# Substitutions in a nanobody against a thyroglobulin type-1 domain-containing protein

The target was a thyroglobulin type-1 domain-containing protein from Araneidae.

Target sequence: MERRERTDSKCQKDRAQALQDKKNGNKGGFVPRCKKNGDYRRAQCNLSKGVCFCLDPKTGEKTTEDQKGGAQCKSS

Starting nanobody, numbered sequentially: EVQLVESGGGLVQPGRSLTLSCAASGFTIRNNYMGWYRQAPGKQRELVAAIDDDDIYYADSVKGRFTISRDNAKNSIYLQMNSLRPEDTALYYCAALAEDPSNLYWGQGTQVTVSS

The predicted pose of the binder on its target:
């Protein structure tokens, strides 16, 4: 019985799942980007929609609507 | 320090071509979102083309005329613009989603003017 490793952040787990979904044919899926420390990058882009938006780096919750002109994210 | 430096803009006649370049420093572009945006006077900035890993996006208004490319050895992206129209007149920006700080970075822009 293998012990569960707790090395991945929420962002890293979400990204791994999104990449797997894309490999399995989910072409419209959002693939989050993470910082080195495992937090979400504040600015994110969905290439299939041609939009960007902002997230809370700790929770991954969206803080802006989709923006076609690039995300303008306020630092906290 | 992350920097993006655009070049290649200018004044050209309709139907001609231009190539824009964006040289990045302070990070490697290899695995990062890179995009070309443009802003015409009185209009909102819009995404023209982007590359992220193996995926490429083009706005409908430029499909078939513009091509984005990446050269990882030169840490640069390019925008080949063919069959230019007056409606393509704008300030063109290079953008990158770099890891640190965690935001979109923007270059200063390069002006493209398409006029008779």
């Amino acid at each position: 019985m293998e012990r569960r490793e707790r090395t991945d952040s929420k962002c890293q787990k979400d990204r791994a799942q999104a990449l797997q979904d894309k490999k399995n044919g989910n072409k419209g899926g959002f693939v989050p980007r993470c910082k080195k420390n495992g937090d979400y990058r504040r600015a994110q882009c969905n290439l299939s929609k041609g939009v960007c938006f902002c997230l809370d780096p700790k929770t991954g919750e969206k803080t802006t609507e989709d923006q076609k002109g690039g995300a303008q994210c306020k630092s906290s | 320090e992350v920097q993006l430096v655009e070049s290649g803009g200018g004044l050209v006649q309709p139907g001609r071509s231009l190539t824009l370049s964006c040289a990045a420093s302070g990070f490697t572009i290899r695995n990062n979102y890179m995009g070309w945006y443009r802003q015409a006077p009185g209009k909102q900035r819009e995404l023209v083309a982007a590359i992220d890993d193996d995926d490429i996006y083009y706005a409908d208004s430029v499909k078939g005329r513009f091509t984005i490319s990446r050269d990882n050895a030169k840490n640069s992206i390019y925008l080949q613009m063919n069959s230019l129209r007056p409606e393509d007149t704008a300030l063109y920006y290079c953008a990158a989603l770099a890891e640190d700080p965690s935001n979109l970075y923007w270059g200063q822009g390069t002006q493209v003017t398409v006029s008779s």

All structures and binding effects reported here were computed, not measured.

## I to V at position 56 and S to D at position 102

The predicted effect of this pair on binding was positive. Position 56 only grazed target L47, before and after. D102 kept serine's hydrogen bond to the target's R42 backbone, adding a salt bridge with R41 and packing against K35 and R42. An acid plausibly suited this basic patch, although neither substitution was isolated. Both were carried forward.

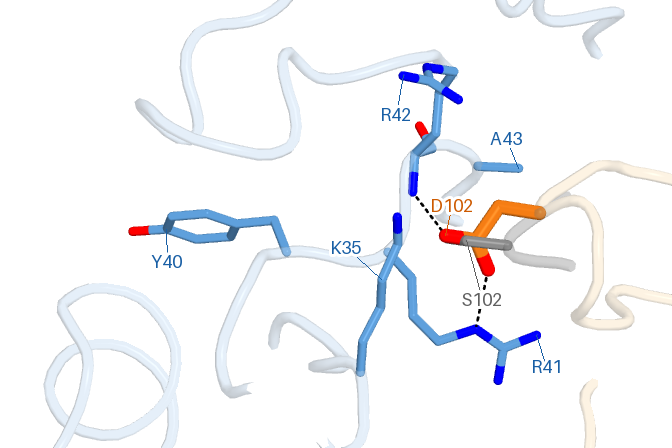
S to D at position 102, with the old side chain gray, the new one orange, and target K35, R41 and R42 blue. Here and below, any dashes link polar atoms that lie close in one sampled model; only those that persist from model to model count as bonds in the text.

## N to M at position 103

According to the prediction, this variant bound worse than the running best. Asparagine had rested against target C73 and hydrogen-bonded to its backbone, whereas methionine only brushed target A43. The polar amide probably mattered here.

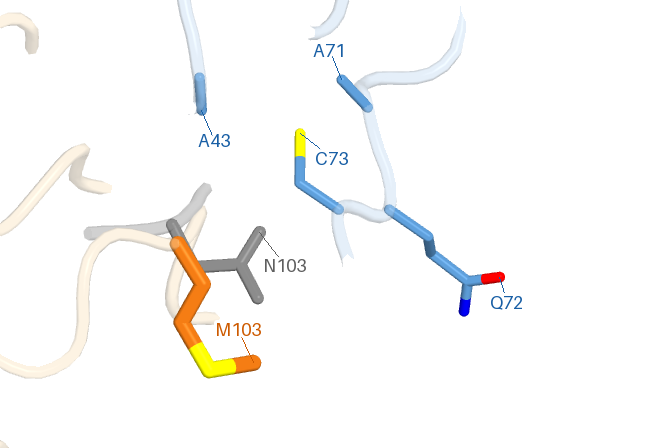
N to M at position 103, with target A43, Q72 and C73.

## D to E at position 52

Giving the binder this substitution improved predicted binding, and it was retained. Glutamate preserved the salt bridge with target R33 but no longer lay against target L47. Binder D55 took up that packing, and binder L47 gained a backbone hydrogen bond with target K68. The longer acid may have let the interface settle more favorably.

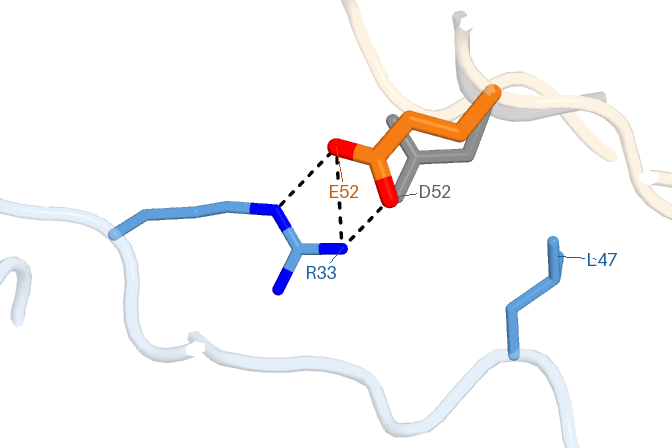
D to E at position 52, with target R33 and L47.

## E to Q at position 52

The computed effect on binding was negative. Glutamine lay against target R33 and L47, but the salt bridge from this position disappeared. Since the two side chains are similar in size, charge was the likely difference, even though binder D53 gained salt bridges with target R15 and R33.

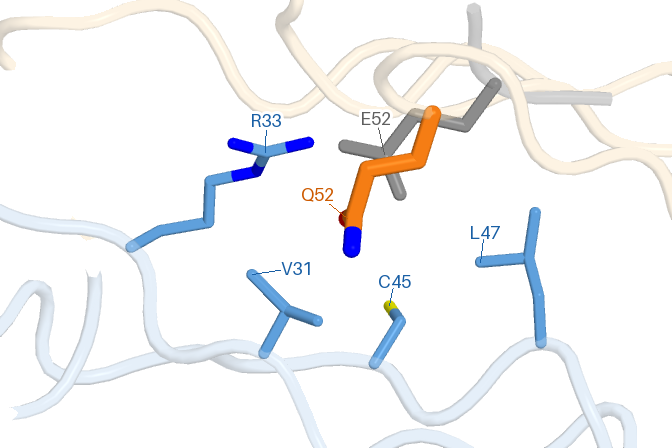
E to Q at position 52, with target R33, C45 and L47.

## Y to G at position 33 and L to V at position 104

This variant was predicted to bind far worse than the running best. Tyrosine had covered target C45 and L47, while glycine made no stable contact. Position 104 moved from target G70 to A71. Losing the aromatic ring was a plausible cause, but the two substitutions were not separated.

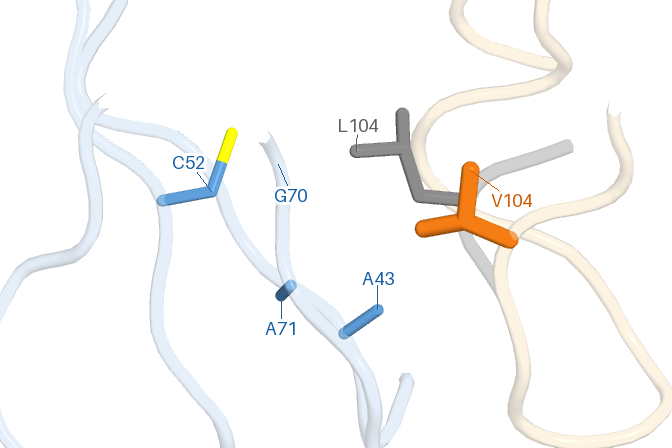
L to V at position 104, with target G70 and A71.

## D to E at position 55 and D to W at position 102

Taking on this pair brought a large loss of predicted binding. E55 retained the salt bridge with target K22 and the contact with target L47. Tryptophan still touched target R42, but gave up K35, R41 and hydrogen bonds to the R42 and A43 backbones. The contacts pointed to position 102, without proving it responsible.

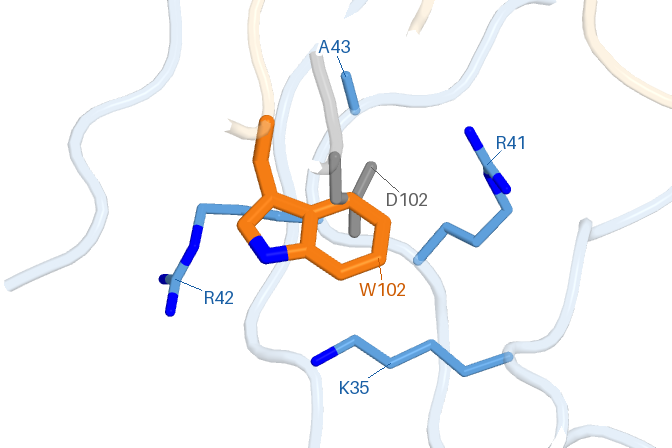
D to W at position 102, with target K35, R41, R42 and A43.

## A to L at position 98

The modelled effect on binding was positive, and leucine joined the running best. Both residues hydrogen-bonded to target R41 through their own backbone, and binder D102 lost its bond to the target's A43 backbone. The contacts did not explain the gain.

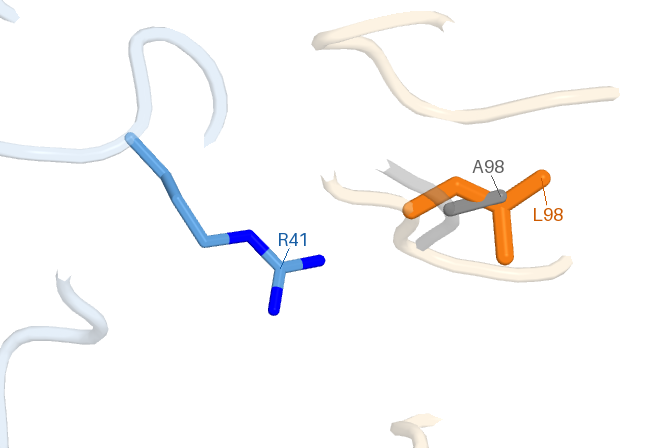
A to L at position 98, with target R41.

## L to H at position 98

In the prediction, the histidine variant bound worse than the running best. Its backbone bond to target R41 survived, but that of binder L97 did not, and binder E99 lost its contacts with target K35 and K36. Histidine may have unsettled its neighbors in the CDR3 loop.

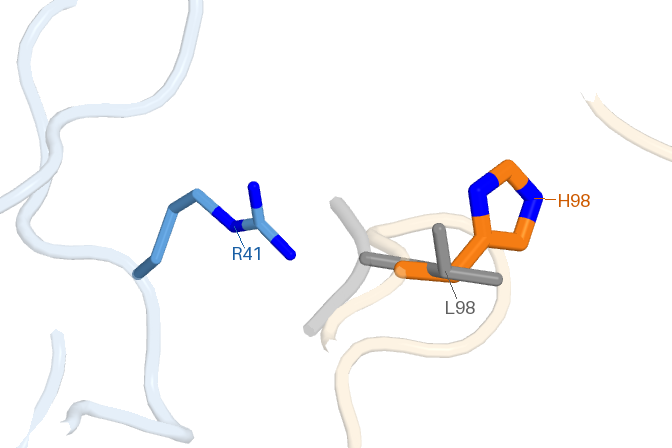
L to H at position 98, with target R41.

## D to E at position 55 and E to W at position 99

With these substitutions, the expected result was a loss of binding. E55 kept the salt bridge with target K22 but left target L47. W99 retained packing against target R41, while losing K35 and the hydrogen bond to the K36 backbone. Binder D102 also switched its salt bridge from target K35 to R41. Either substitution could have contributed.

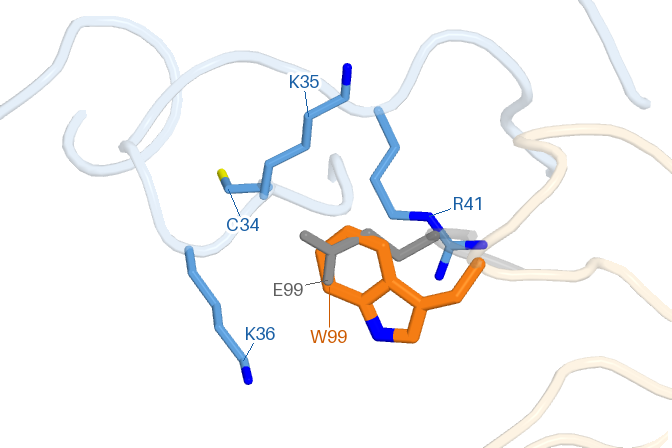
E to W at position 99, with target K35, K36 and R41.

## E to M at position 99 and D to P at position 102

The predicted effect on binding was strongly negative. Methionine kept only target R41. Proline lay against target R42, A43 and C73, without aspartate's salt bridge to K35 or hydrogen bond to R42. The binder shifted, and its framework residues R45 and L47 lost their hydrogen bonds. Removing two acids from beside a basic patch probably cost it an anchor.

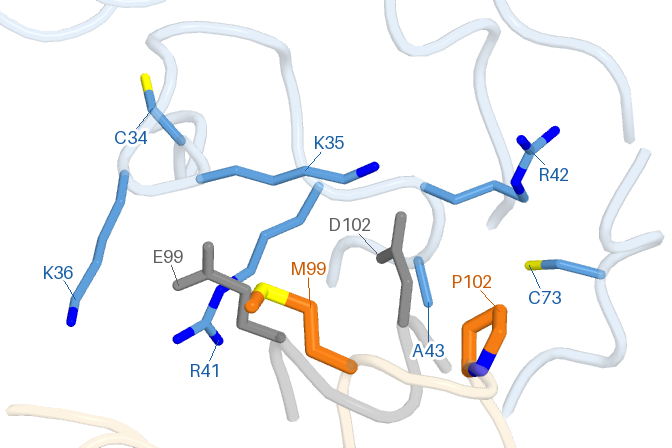
E to M at position 99 and D to P at position 102, with target K35, K36, R41 and R42.

## L to F at position 97

According to the prediction, this variant bound far worse than the running best. Phenylalanine preserved the backbone bond to target R41 and the packing against A43, Q44 and C45, losing only R33. The rigid ring may have fitted this target strand poorly, but the contacts hardly explained so large a loss.

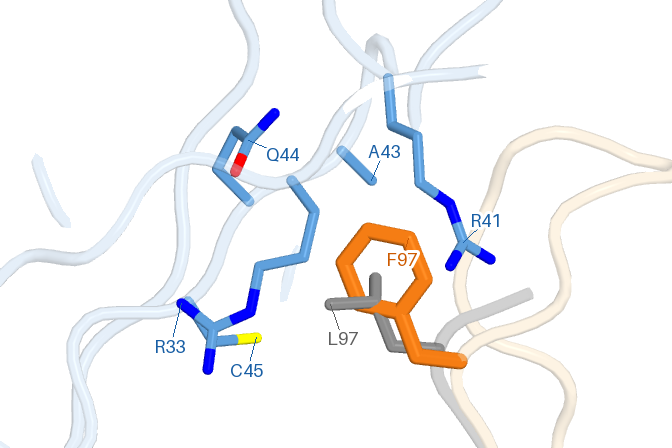
L to F at position 97, with target R33, A43, Q44 and C45.

## D to E at position 102

Lengthening this acid resulted in weaker predicted binding. Glutamate formed salt bridges with target K35 and R42, yet lost the hydrogen bond to the R42 backbone and the packing against K35 and R41. Charge alone seemed insufficient without aspartate's shorter reach.

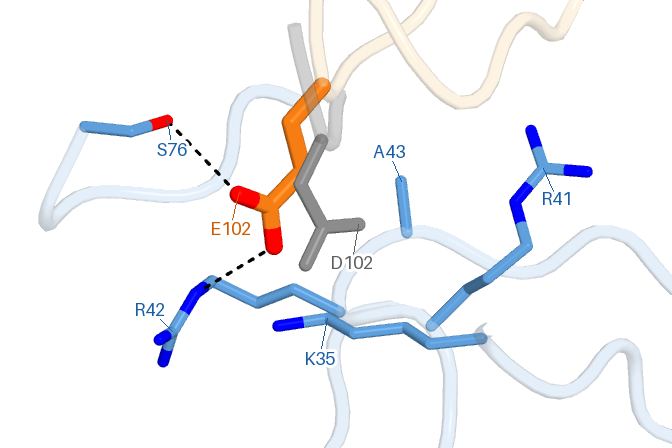
D to E at position 102, with target K35, R41 and R42.

## D to P at position 102

The computed effect of proline alone on binding was negative. It touched target R42 and C73 but formed no salt bridge or hydrogen bond, and the binder shifted. The loss was smaller than when methionine had also replaced binder E99, suggesting that this glutamate made its own contribution.

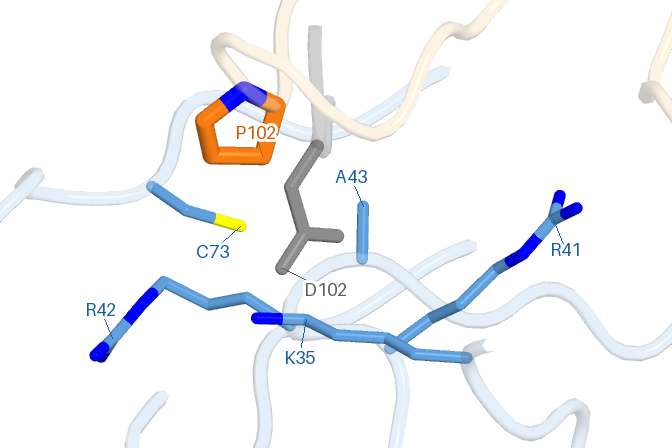
D to P at position 102, with target K35, R41, R42 and C73.

## D to W at position 102

This variant was predicted to bind far worse than the running best. Tryptophan lay against target R42, C73 and S75 and hydrogen-bonded to the C73 backbone, but left K35 and R41. The new contacts apparently could not replace a small acid among basic residues.

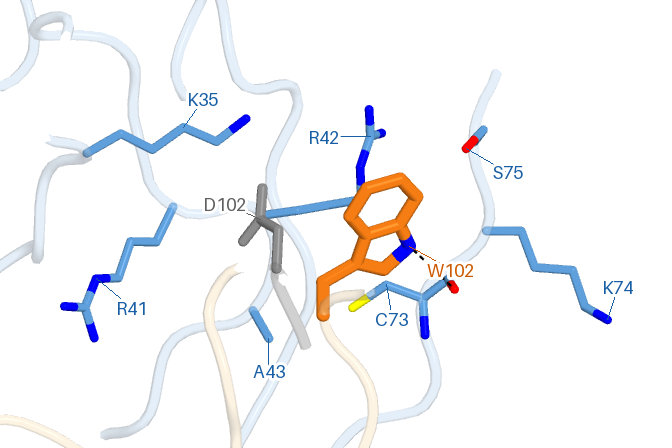
D to W at position 102, with target K35, R42, C73 and S75.

## Y to P at position 57 and D to P at position 102

Introducing both prolines led to a large loss of predicted binding. The binder could not be placed reliably, so its new contacts were unknown. Tyrosine had rested on target L47 and G50. Because proline at 102 alone had cost less, removing that ring or constraining the backbone at 57 probably added to the damage.

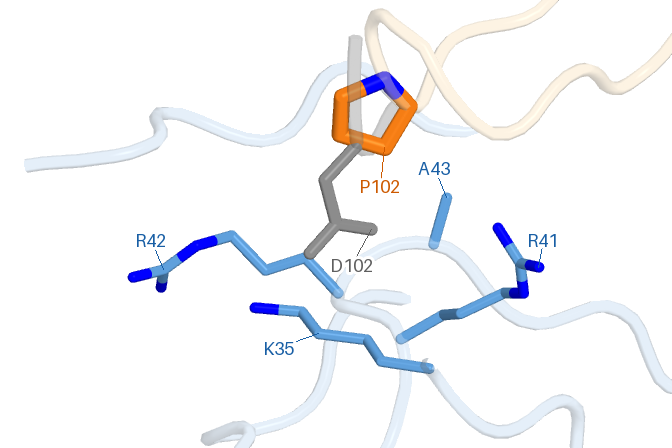
D to P at position 102, with target K35, R41, R42 and A43.

## D to G at position 102

The modelled effect on binding was strongly negative. Aspartate's contacts with target K35, R41 and R42 vanished, and in the shifted complex glycine made only a backbone hydrogen bond with target C73. The missing carboxylate, and perhaps greater loop flexibility, offered an explanation.

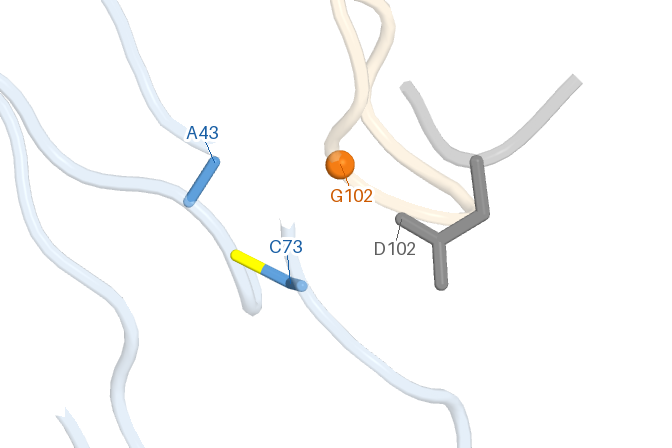
D to G at position 102, with the old binder superimposed on the new pose beside target A43 and C73.

## A to F at position 50

In the prediction, this variant bound far worse than the running best. Alanine had scarcely reached target L47. Phenylalanine packed against it, but binder Y33 lost its own contact there, and binder L97 and L98 lost contacts with target Q44 and R41, respectively. The ring probably crowded an occupied surface.

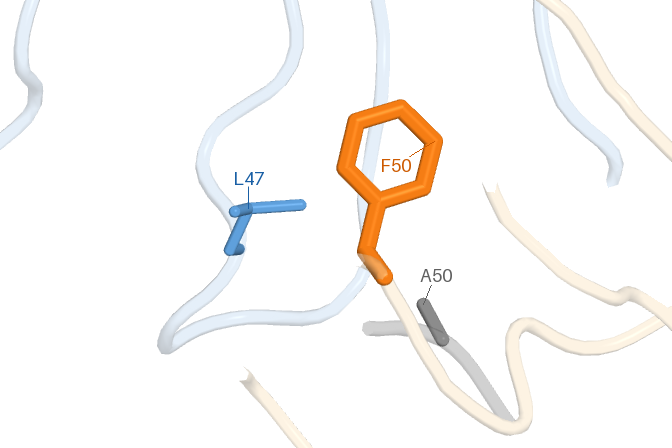
A to F at position 50, with target L47.

## The resulting design

The best design overall combined D to E at position 52, I to V at position 56, A to L at position 98 and S to D at position 102. It was predicted to bind far better than the starting nanobody, with a confidently modelled interface.

Final sequence: EVQLVESGGGLVQPGRSLTLSCAASGFTIRNNYMGWYRQAPGKQRELVAAIEDDDVYYADSVKGRFTISRDNAKNSIYLQMNSLRPEDTALYYCAALLEDPDNLYWGQGTQVTVSS

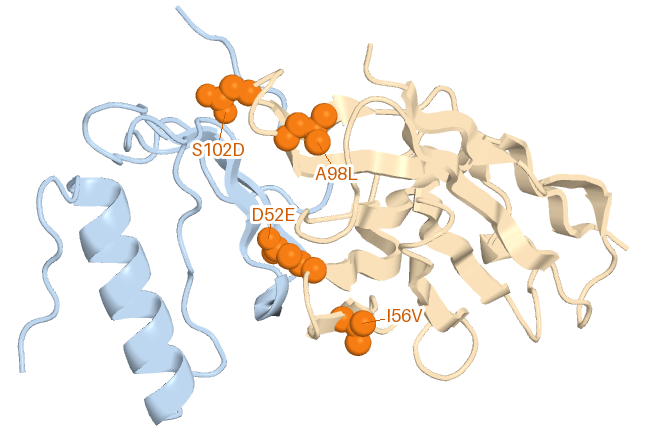
The final complex, with the target pale blue, the binder pale orange and the substituted side chains as orange spheres.

## What the predictions favored

The predictions favored acids of suitable length opposite the target's basic residues: glutamate at 52 for R33, aspartate at 55 for K22, glutamate at 99 beside K35 and K36, and, most clearly, aspartate at 102 among K35, R41 and R42.

Packing came from binder Y33 and Y57 around target L47, binder L97 along target A43 to C45, and binder Y37, L104 and W106 over target G70. Binder R45, L47 and N103 supplied hydrogen bonds to the target backbone. Leucine was preferred at 98, for reasons the contacts left unclear.

The predictions argued against neutralizing position 52, replacing the aspartate at 102, exchanging the amide at 103 for methionine, and placing bulky rings at 50 or 97. On the weaker evidence of paired substitutions, they also argued against removing the tyrosines at 33 and 57.